Antibody Fv mutants against a stress-response A/B barrel domain-containing protein

Target sequence: MIRHCVFMRFRDDVPSLDRQSIYRDLQTLCAKLPGALTITSGANVSPEEGMDKGFSEGFILDFADAAARDAYLVHPEHQEIAGRIVASTAGGTDGVFVFDMEV

Starting Fv, numbered sequentially along each chain: VH: QVQLQQSGPRLVRPSQTLSLTCAISGDSISRSYRIWSWIRQSPSRGLEWLGRTLWDDSWDNKYAVSVESRITVNPDTSRNQFTLQLNSVTPEDTALYYCARRVYIPSDQTYKFYWGQGTLVTVSS VL: QSALTQPASVSGSPGQSITISCTGTSSDVGVFYGVHWYQQHPDKAPKVLLYEVSQRPSGVSSRFSGSKSGNTASLTISGLQAEDQADYHCQSLTKGKRLVFGGGTKLTVL

Predicted structure:
């Protein structure tokens, strides 16, 4: 199982509703993909202040295997949503942290 | 084309409230993706960001720590303007005050300030 | 007073390189967006010169470069020209999502 972790440094002027629409559209996409098992999104609630390095919200998506993760990454709807994420950070991809674990 | 027109007094006595207005034309204060800011500049302190408001289904305000006990930024959607109120002023609050519209420029991947004309405010007896 | 410390003034001769430093704490420097630099000529509002430590907007000369080491960002101006005589301000977004500027540096071209 692949645990795909994605966290963002969103700009202050990106409305909460636009950020929520990103998470909603990811959830809708994952419901269509049989290898996408679960998606959870949220903000950092850790009491360890400063340790998130500004990556204060995001999502975790569990895939059955690497092939399922790869199919998601190349999916046109994912590429559209990823474009919206990158456009919502300052500095583009520098405001996106991605970490995949085998679990 | 967006313009910011500042108004307010140029002289304020110590302990009084400094109140400045920034009128917006060519844009709407309640549109998303805009940050409405107050910044001041003095020879001794340089540029100081004082605070900002932005629209996110409600007004979200942030202020500089150095002034947060004395400052209020008030949006006014009916007049398409926003005001700065700074209470209990001292001569150290003497500065050139700017309002600014801060907007993210995707092609440059950075924010740009669009400044008002500036208002020199003197705090003196 | 300022969360970011800059030298009050620097000077150089035409053709030289100069460097302006900007130092803060780990909570004040490059937490979200990296350090930005603004150039301000007399009687003008500041304009962005560098963003995200080292990136140049369209129309900014490659003579302007930036770097960061630890909690210190640096602006370097190479091939110094008379028109570079201005005030230079660094800016960061703090952990509390507040903007802070440095105290400013007056550059004199001799």

All structures and binding effects here are computed, not measured.

1. Is changing VH serine 32 to tyrosine deleterious to binding? The serine rests against target Pro15. Prediction: No, it is advantageous, and this mutant becomes the incumbent. Tyrosine keeps the contact, and its broad ring probably covers the proline better.

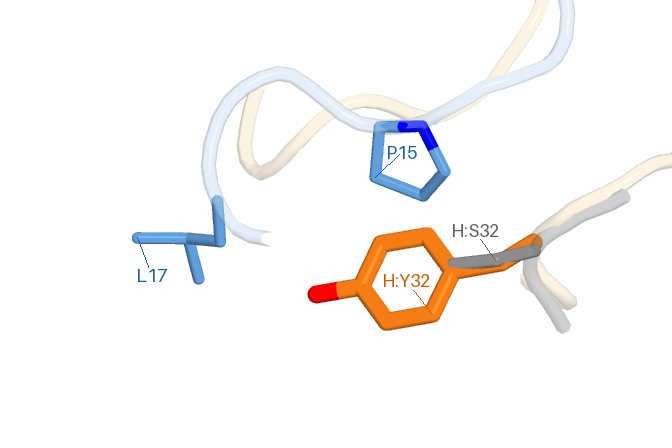
VH serine 32 to tyrosine, with the old side chain gray, the new one orange, and target Pro15 and Leu17 blue. Dashes in these pictures mark polar contacts in a single prediction; only those that persist from model to model count as bonds in the text.

2. Does changing VH tyrosine 33 to arginine and VH tyrosine 104 to methionine strengthen binding? VH Tyr33 lies along target Asp13, Val14 and Pro15 and hydrogen-bonds to Asp18; VH Tyr104 touches target Arg11. Prediction: No, binding gets much weaker. No reliable complex emerges, and losing either ring could be responsible.

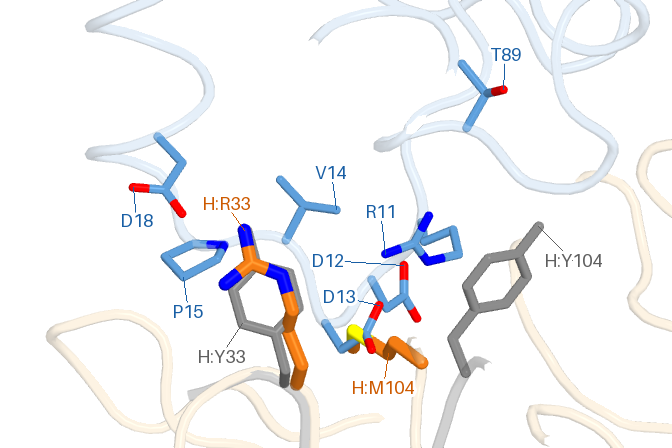
VH tyrosine 33 to arginine and tyrosine 104 to methionine, overlaid on the incumbent's pose near target Arg11, Pro15 and Asp18.

3. Is complex formation favoured or disfavoured by changing VH tyrosine 33 to lysine, VH aspartate 56 to arginine and VL lysine 95 to glycine? VH Tyr33 covers target Asp13 through Pro15, VH Asp56 hydrogen-bonds to target Ser16, and VL Lys95 pairs with target Glu49. Prediction: Strongly disfavoured. The binder cannot be placed with confidence, perhaps because ring packing and several polar partners disappear together.

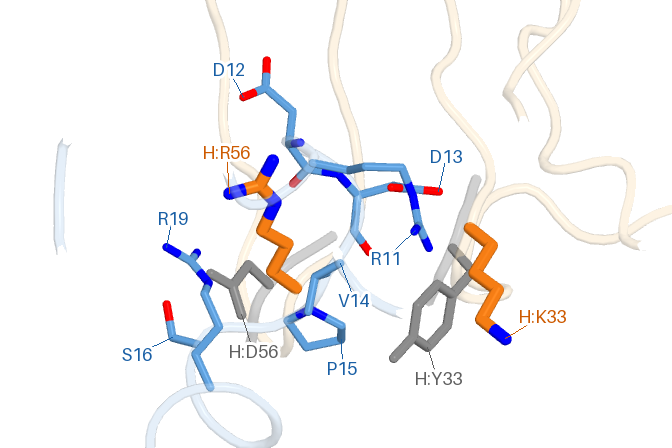
VH aspartate 56 to arginine and tyrosine 33 to lysine, overlaid on the incumbent's pose near target Asp13, Pro15 and Ser16.

4. Is changing VL valine 31 to glycine and VL phenylalanine 32 to serine deleterious? The valine touches target Lys53 and hydrogen-bonds through its backbone to Arg9; the phenylalanine meets target Arg9 and Gly54. Prediction: No, it is about neutral, and the incumbent stays. Serine makes no lasting contact, but glycine forms a backbone hydrogen bond with target Gly54, and VL Tyr33 and Glu52 gain contacts that may compensate.

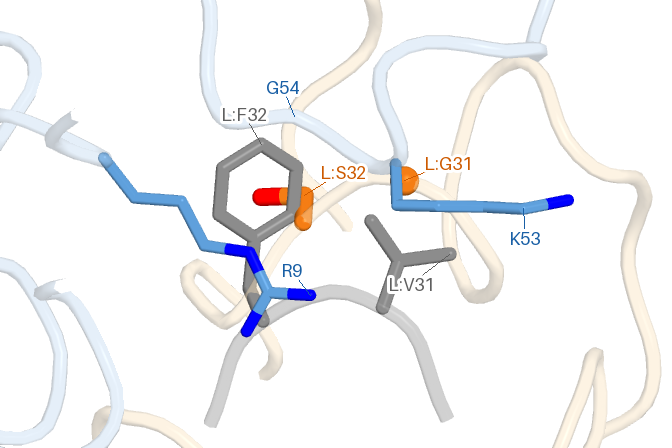
VL valine 31 to glycine and phenylalanine 32 to serine, with target Arg9, Lys53 and Gly54.

5. Does changing VH arginine 31 to lysine, VH tyrosine 111 to glutamate and VL phenylalanine 32 to histidine tighten the binder's hold? VH Arg31 has no steady partner, VH Tyr111 touches target Arg11 and hydrogen-bonds to Asp13, and VL Phe32 meets target Arg9 and Gly54. Prediction: No, it weakens greatly. The binding geometry is uncertain; repulsion between the glutamate and target Asp13 is one possible cause.

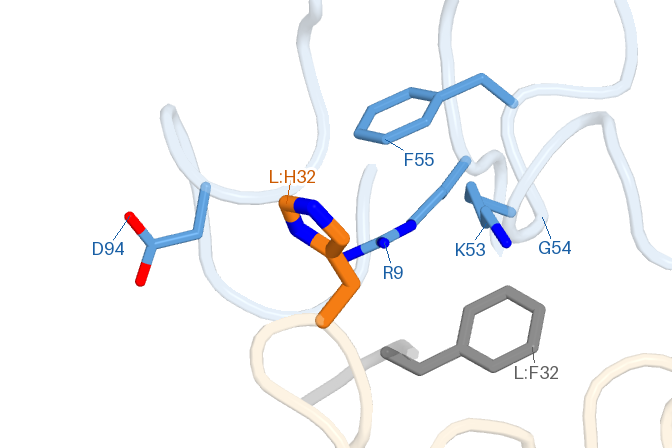
VL phenylalanine 32 to histidine, overlaid on the incumbent's pose near target Arg9 and Gly54.

6. Is association favoured or disfavoured by changing VH tyrosine 33 to threonine and VL tyrosine 33 to arginine? The VH ring spans target Asp13 through Pro15; the VL ring touches target Ala90. Prediction: Heavily disfavoured. No dependable arrangement appears. Threonine is probably too short to reach target Asp18, though the arginine may also hurt.

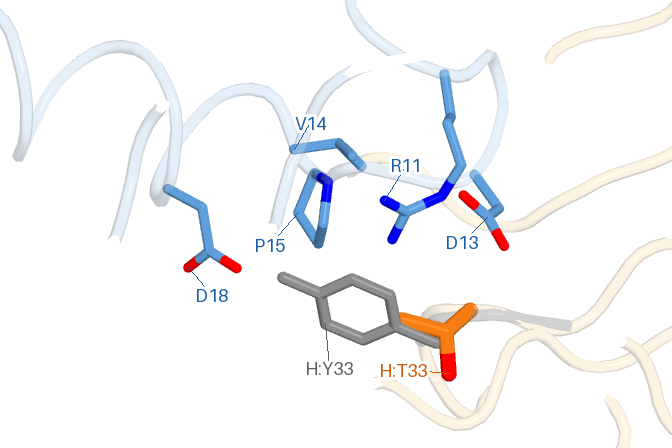
VH tyrosine 33 to threonine, with target Asp13, Val14, Pro15 and Asp18.

7. Is changing VH tyrosine 32 to phenylalanine, tyrosine 33 to asparagine and tyrosine 104 to aspartate deleterious? The first two share target Pro15, and the third meets target Arg11. Prediction: Yes, severely. The complex is poorly defined, plausibly because two broad rings give way to small polar groups.

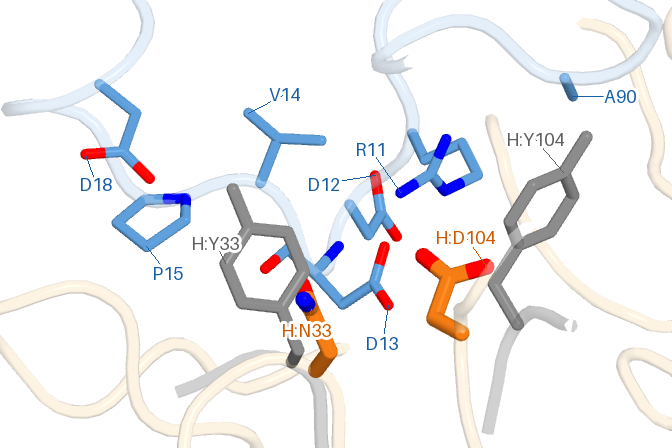
VH tyrosine 33 to asparagine and tyrosine 104 to aspartate, overlaid on the incumbent's pose near target Arg11, Pro15 and Asp18.

8. Does changing VH tyrosine 111 to glutamate and VL phenylalanine 32 to leucine strengthen binding? The tyrosine contacts target Arg11 and Asp13, the phenylalanine target Arg9 and Gly54. Prediction: No, binding gets far weaker. Neither replacement holds a contact, and VL Val31 loses its hydrogen bond to target Arg9. New contacts from VL Tyr33 and Glu52 apparently cannot compensate.

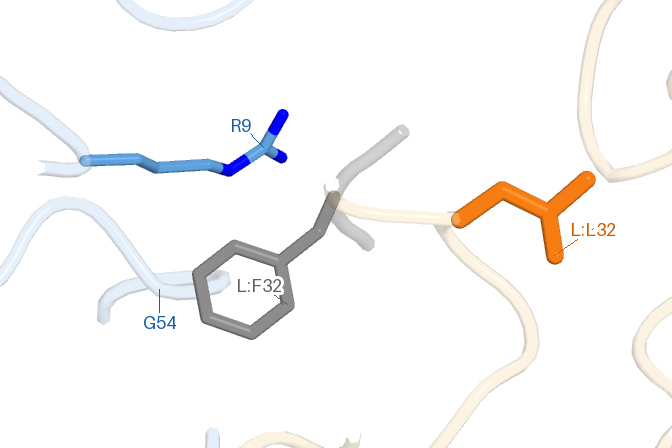
VL phenylalanine 32 to leucine, with target Arg9 and Gly54.

9. Is complex formation favoured or disfavoured by changing VH glutamine 109 to glycine, VH tyrosine 111 to glutamate and VL glycine 96 to asparagine? Only the tyrosine steadily touches the target, at Arg11 and Asp13. Prediction: Strongly disfavoured. No trustworthy pose results. Suspicion again falls on an acid near target Asp13, although this replacement is not isolated.

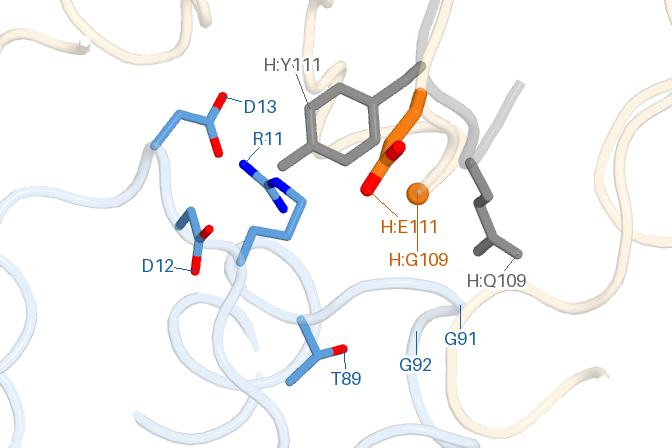
VH tyrosine 111 to glutamate and glutamine 109 to glycine, overlaid on the incumbent's pose near target Arg11, Asp13 and Thr89.

10. Is changing VH arginine 52 to lysine, VH tyrosine 111 to alanine and VL lysine 97 to tyrosine deleterious? Both original basic residues form salt bridges with target Asp12, while VH Tyr111 hydrogen-bonds to target Asp13. Prediction: Yes, highly deleterious. The binder's placement is unreliable, and poorer charge pairing with target Asp12 may contribute.

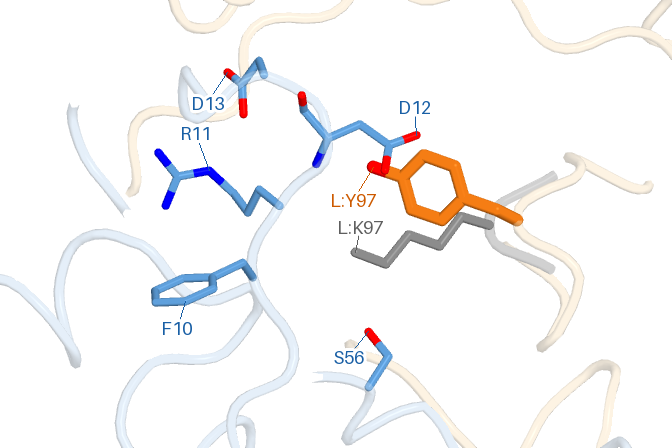
VL lysine 97 to tyrosine, overlaid on the incumbent's pose near target Phe10 and Asp12.

11. Does changing VH tyrosine 111 to isoleucine and VL lysine 97 to arginine strengthen the binder's hold? The tyrosine contacts target Arg11 and Asp13; the lysine bonds to target Asp12 and the Phe10 backbone. Prediction: Yes, and this mutant becomes the incumbent. Arginine keeps both bonds, perhaps with better geometry. Isoleucine makes no steady contact, so the tyrosine is dispensable here. VH Arg102 now approaches like-charged target Arg11, and the contacts do not clearly explain the gain.

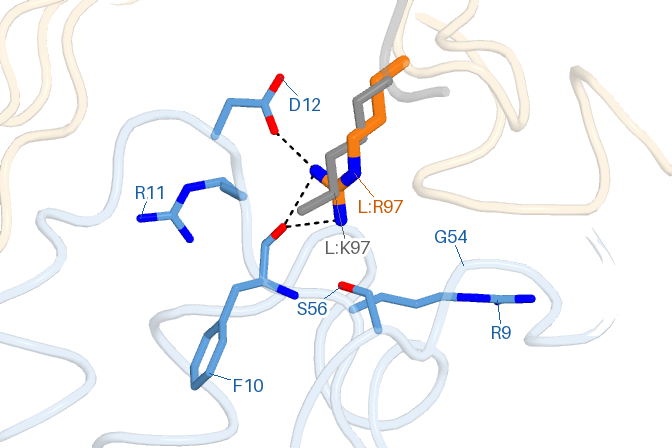
VL lysine 97 to arginine, with target Phe10 and Asp12.

12. Is association favoured or disfavoured by changing VH tyrosine 32 to methionine and VL tyrosine 33 to valine? The first rests on target Pro15; the second grazes target Ala90 and Gly91. Prediction: Disfavoured. Methionine still meets the proline, and valine touches target Arg9 and Ala90. The cost may lie nearby: VH Tyr33 shifts its packing from target Asp13 and Val14 to Asp18, and VL Val31 loses its hydrogen bond.

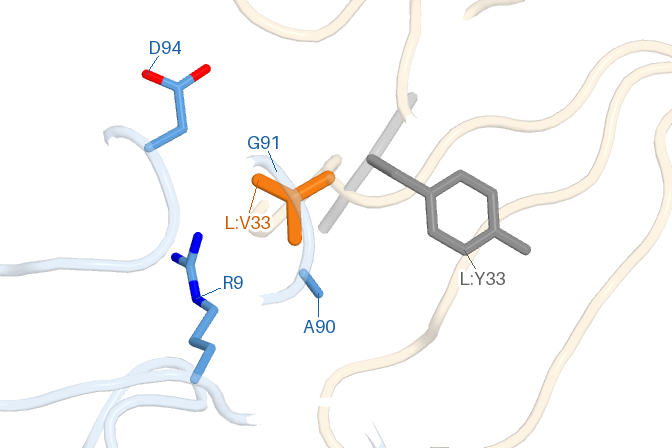
VL tyrosine 33 to valine, with target Arg9, Ala90 and Gly91.

13. Is changing VL glycine 34 to isoleucine, leucine 93 to arginine and arginine 97 to glycine deleterious? Only VL Arg97 engages the target, at Phe10 and Asp12. Prediction: No, it is advantageous, giving a new incumbent. VL Arg93 takes over the salt bridge to target Asp12, VL Ile34 packs against target Ala90, and VL Glu52 hydrogen-bonds to the target's Gly91 backbone. Together these probably outweigh the losses, which include the contacts of VL Val31 and Phe32 with target Arg9.

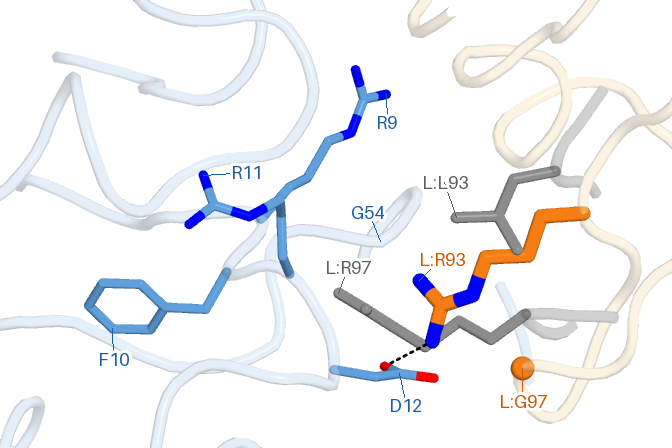
VL arginine 97 to glycine and leucine 93 to arginine, with target Phe10 and Asp12.

14. Does changing VH tyrosine 33 to lysine and VH arginine 102 to leucine strengthen binding? The tyrosine covers target Asp13 through Pro15 and bonds to Asp18; the arginine sits near target Arg11. Prediction: No, binding gets much weaker. No convincing complex forms. Any relief of charge repulsion seems too small to offset losing the ring.

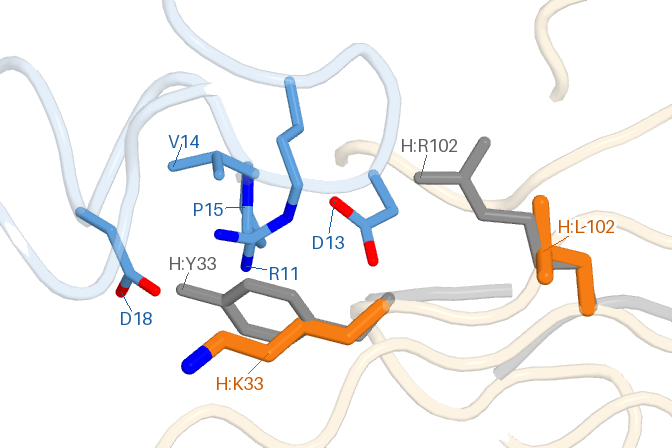
VH tyrosine 33 to lysine and arginine 102 to leucine, with target Arg11, Pro15 and Asp18.

15. Is complex formation favoured or disfavoured by changing VH tyrosine 32 to threonine, VH arginine 52 to glutamate and VL tyrosine 33 to glutamine? VH Tyr32 meets target Pro15, VH Arg52 brushes target Asp12, and VL Tyr33 touches target Arg9, Gly54 and Ala90. Prediction: Greatly disfavoured. The pose is unresolved; lost aromatic packing and an acid beside target Asp12 are both plausible causes.

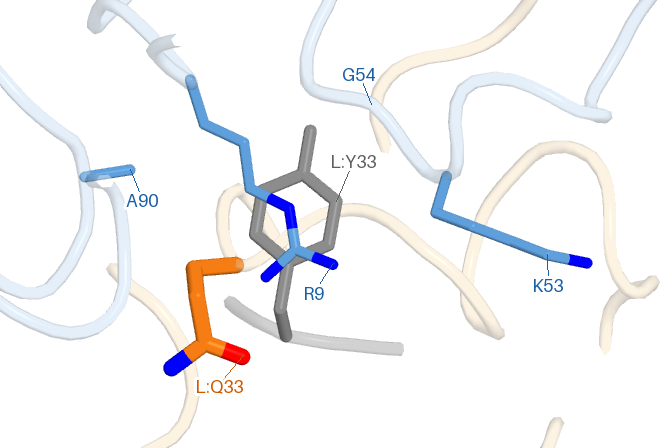
VL tyrosine 33 to glutamine, with target Arg9, Gly54 and Ala90.

16. Is changing VH isoleucine 35 to alanine deleterious? The isoleucine lies against target Asp13. Prediction: Yes, deleterious. Alanine loses that contact, and target Asp12 trades VL Arg93 for VH Arg102 as its salt-bridge partner. The larger side chain probably helps seat this target loop.

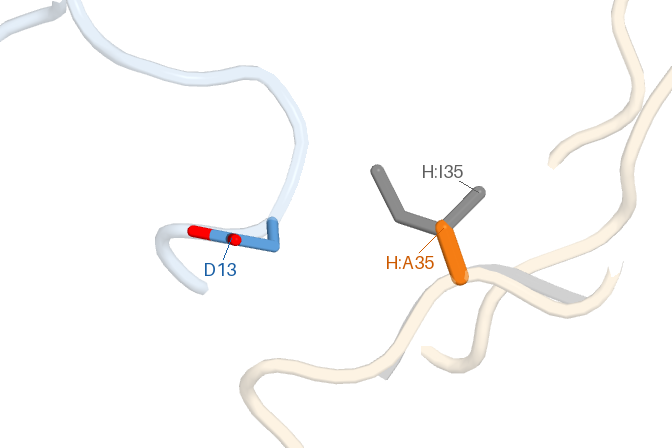
VH isoleucine 35 to alanine, with target Asp13.

17. Does changing VL serine 54 to asparagine strengthen binding? The serine has no steady target contact. Prediction: No, binding stays roughly where it is, and the incumbent remains. Asparagine also finds no partner, presumably being too distant.

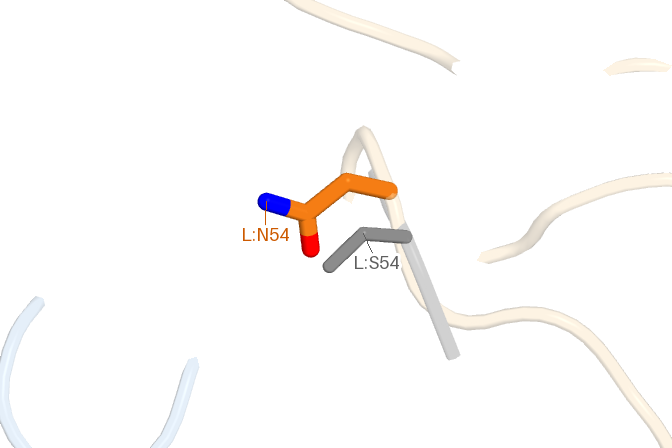
VL serine 54 to asparagine, with no target residue near enough to draw.

18. Is association favoured or disfavoured by changing VH tyrosine 104 to histidine, VH isoleucine 111 to leucine and VL tyrosine 33 to phenylalanine? VH Tyr104 touches target Arg11 and hydrogen-bonds to the Ala87 backbone, VH Ile111 skims target Arg11, and VL Tyr33 meets target Arg9, Gly54 and Ala90. Prediction: Strongly disfavoured. Histidine hydrogen-bonds to target Arg11 but not Ala87, the other replacements hold no contacts, and VL Glu52 releases target Gly91. These losses probably add up, however conservative each replacement looks.

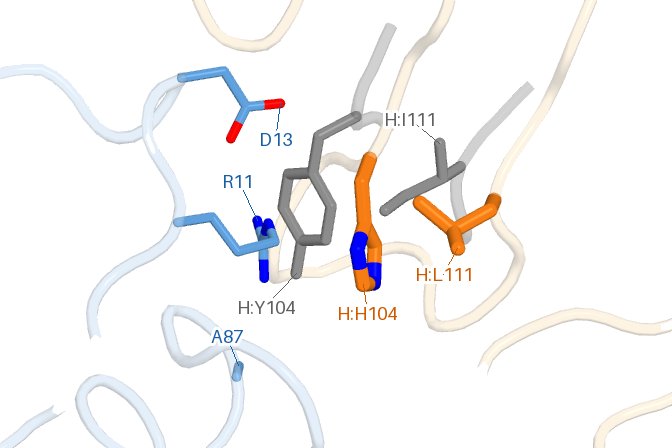
VH tyrosine 104 to histidine and isoleucine 111 to leucine, with target Arg11, Asp13 and Ala87.

Mutant 13 is the best overall and is predicted to bind far better than the start. It carries the new residues VH Tyr32 and Ile111 and VL Ile34, Arg93 and Gly97.

Final sequence: VH: QVQLQQSGPRLVRPSQTLSLTCAISGDSISRYYRIWSWIRQSPSRGLEWLGRTLWDDSWDNKYAVSVESRITVNPDTSRNQFTLQLNSVTPEDTALYYCARRVYIPSDQTIKFYWGQGTLVTVSS VL: QSALTQPASVSGSPGQSITISCTGTSSDVGVFYIVHWYQQHPDKAPKVLLYEVSQRPSGVSSRFSGSKSGNTASLTISGLQAEDQADYHCQSRTKGGRLVFGGGTKLTVL

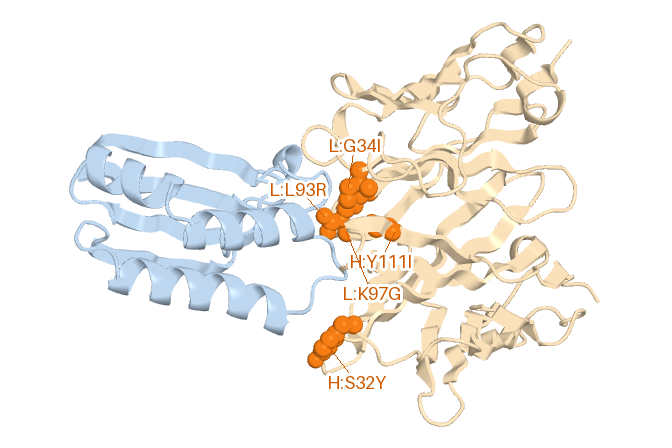
The final complex, with the target pale blue, the binder pale orange, and side chains differing from the start as orange spheres.

The predictions favour a binder that grips the target from Arg11 to Asp18. On VH, that means tyrosine at 32 against target Pro15, tyrosine at 33 reaching target Asp18, isoleucine's bulk at 35 against target Asp13, aspartate at 56 bonding to target Ser16, and tyrosine at 104 against target Arg11. On VL, they favour a positive partner for target Asp12, from either 93 or 97, with Tyr33 and Ile34 packing around target Ala90.

They disfavour shrinking VH Ile35, exchanging VH Tyr33 for a charged or small polar residue, and placing acids at VH 52 or 111, near the target's aspartates. Among these preferences, only those at VH 32 and 35 rest on single replacements; the others are inferred from combined changes.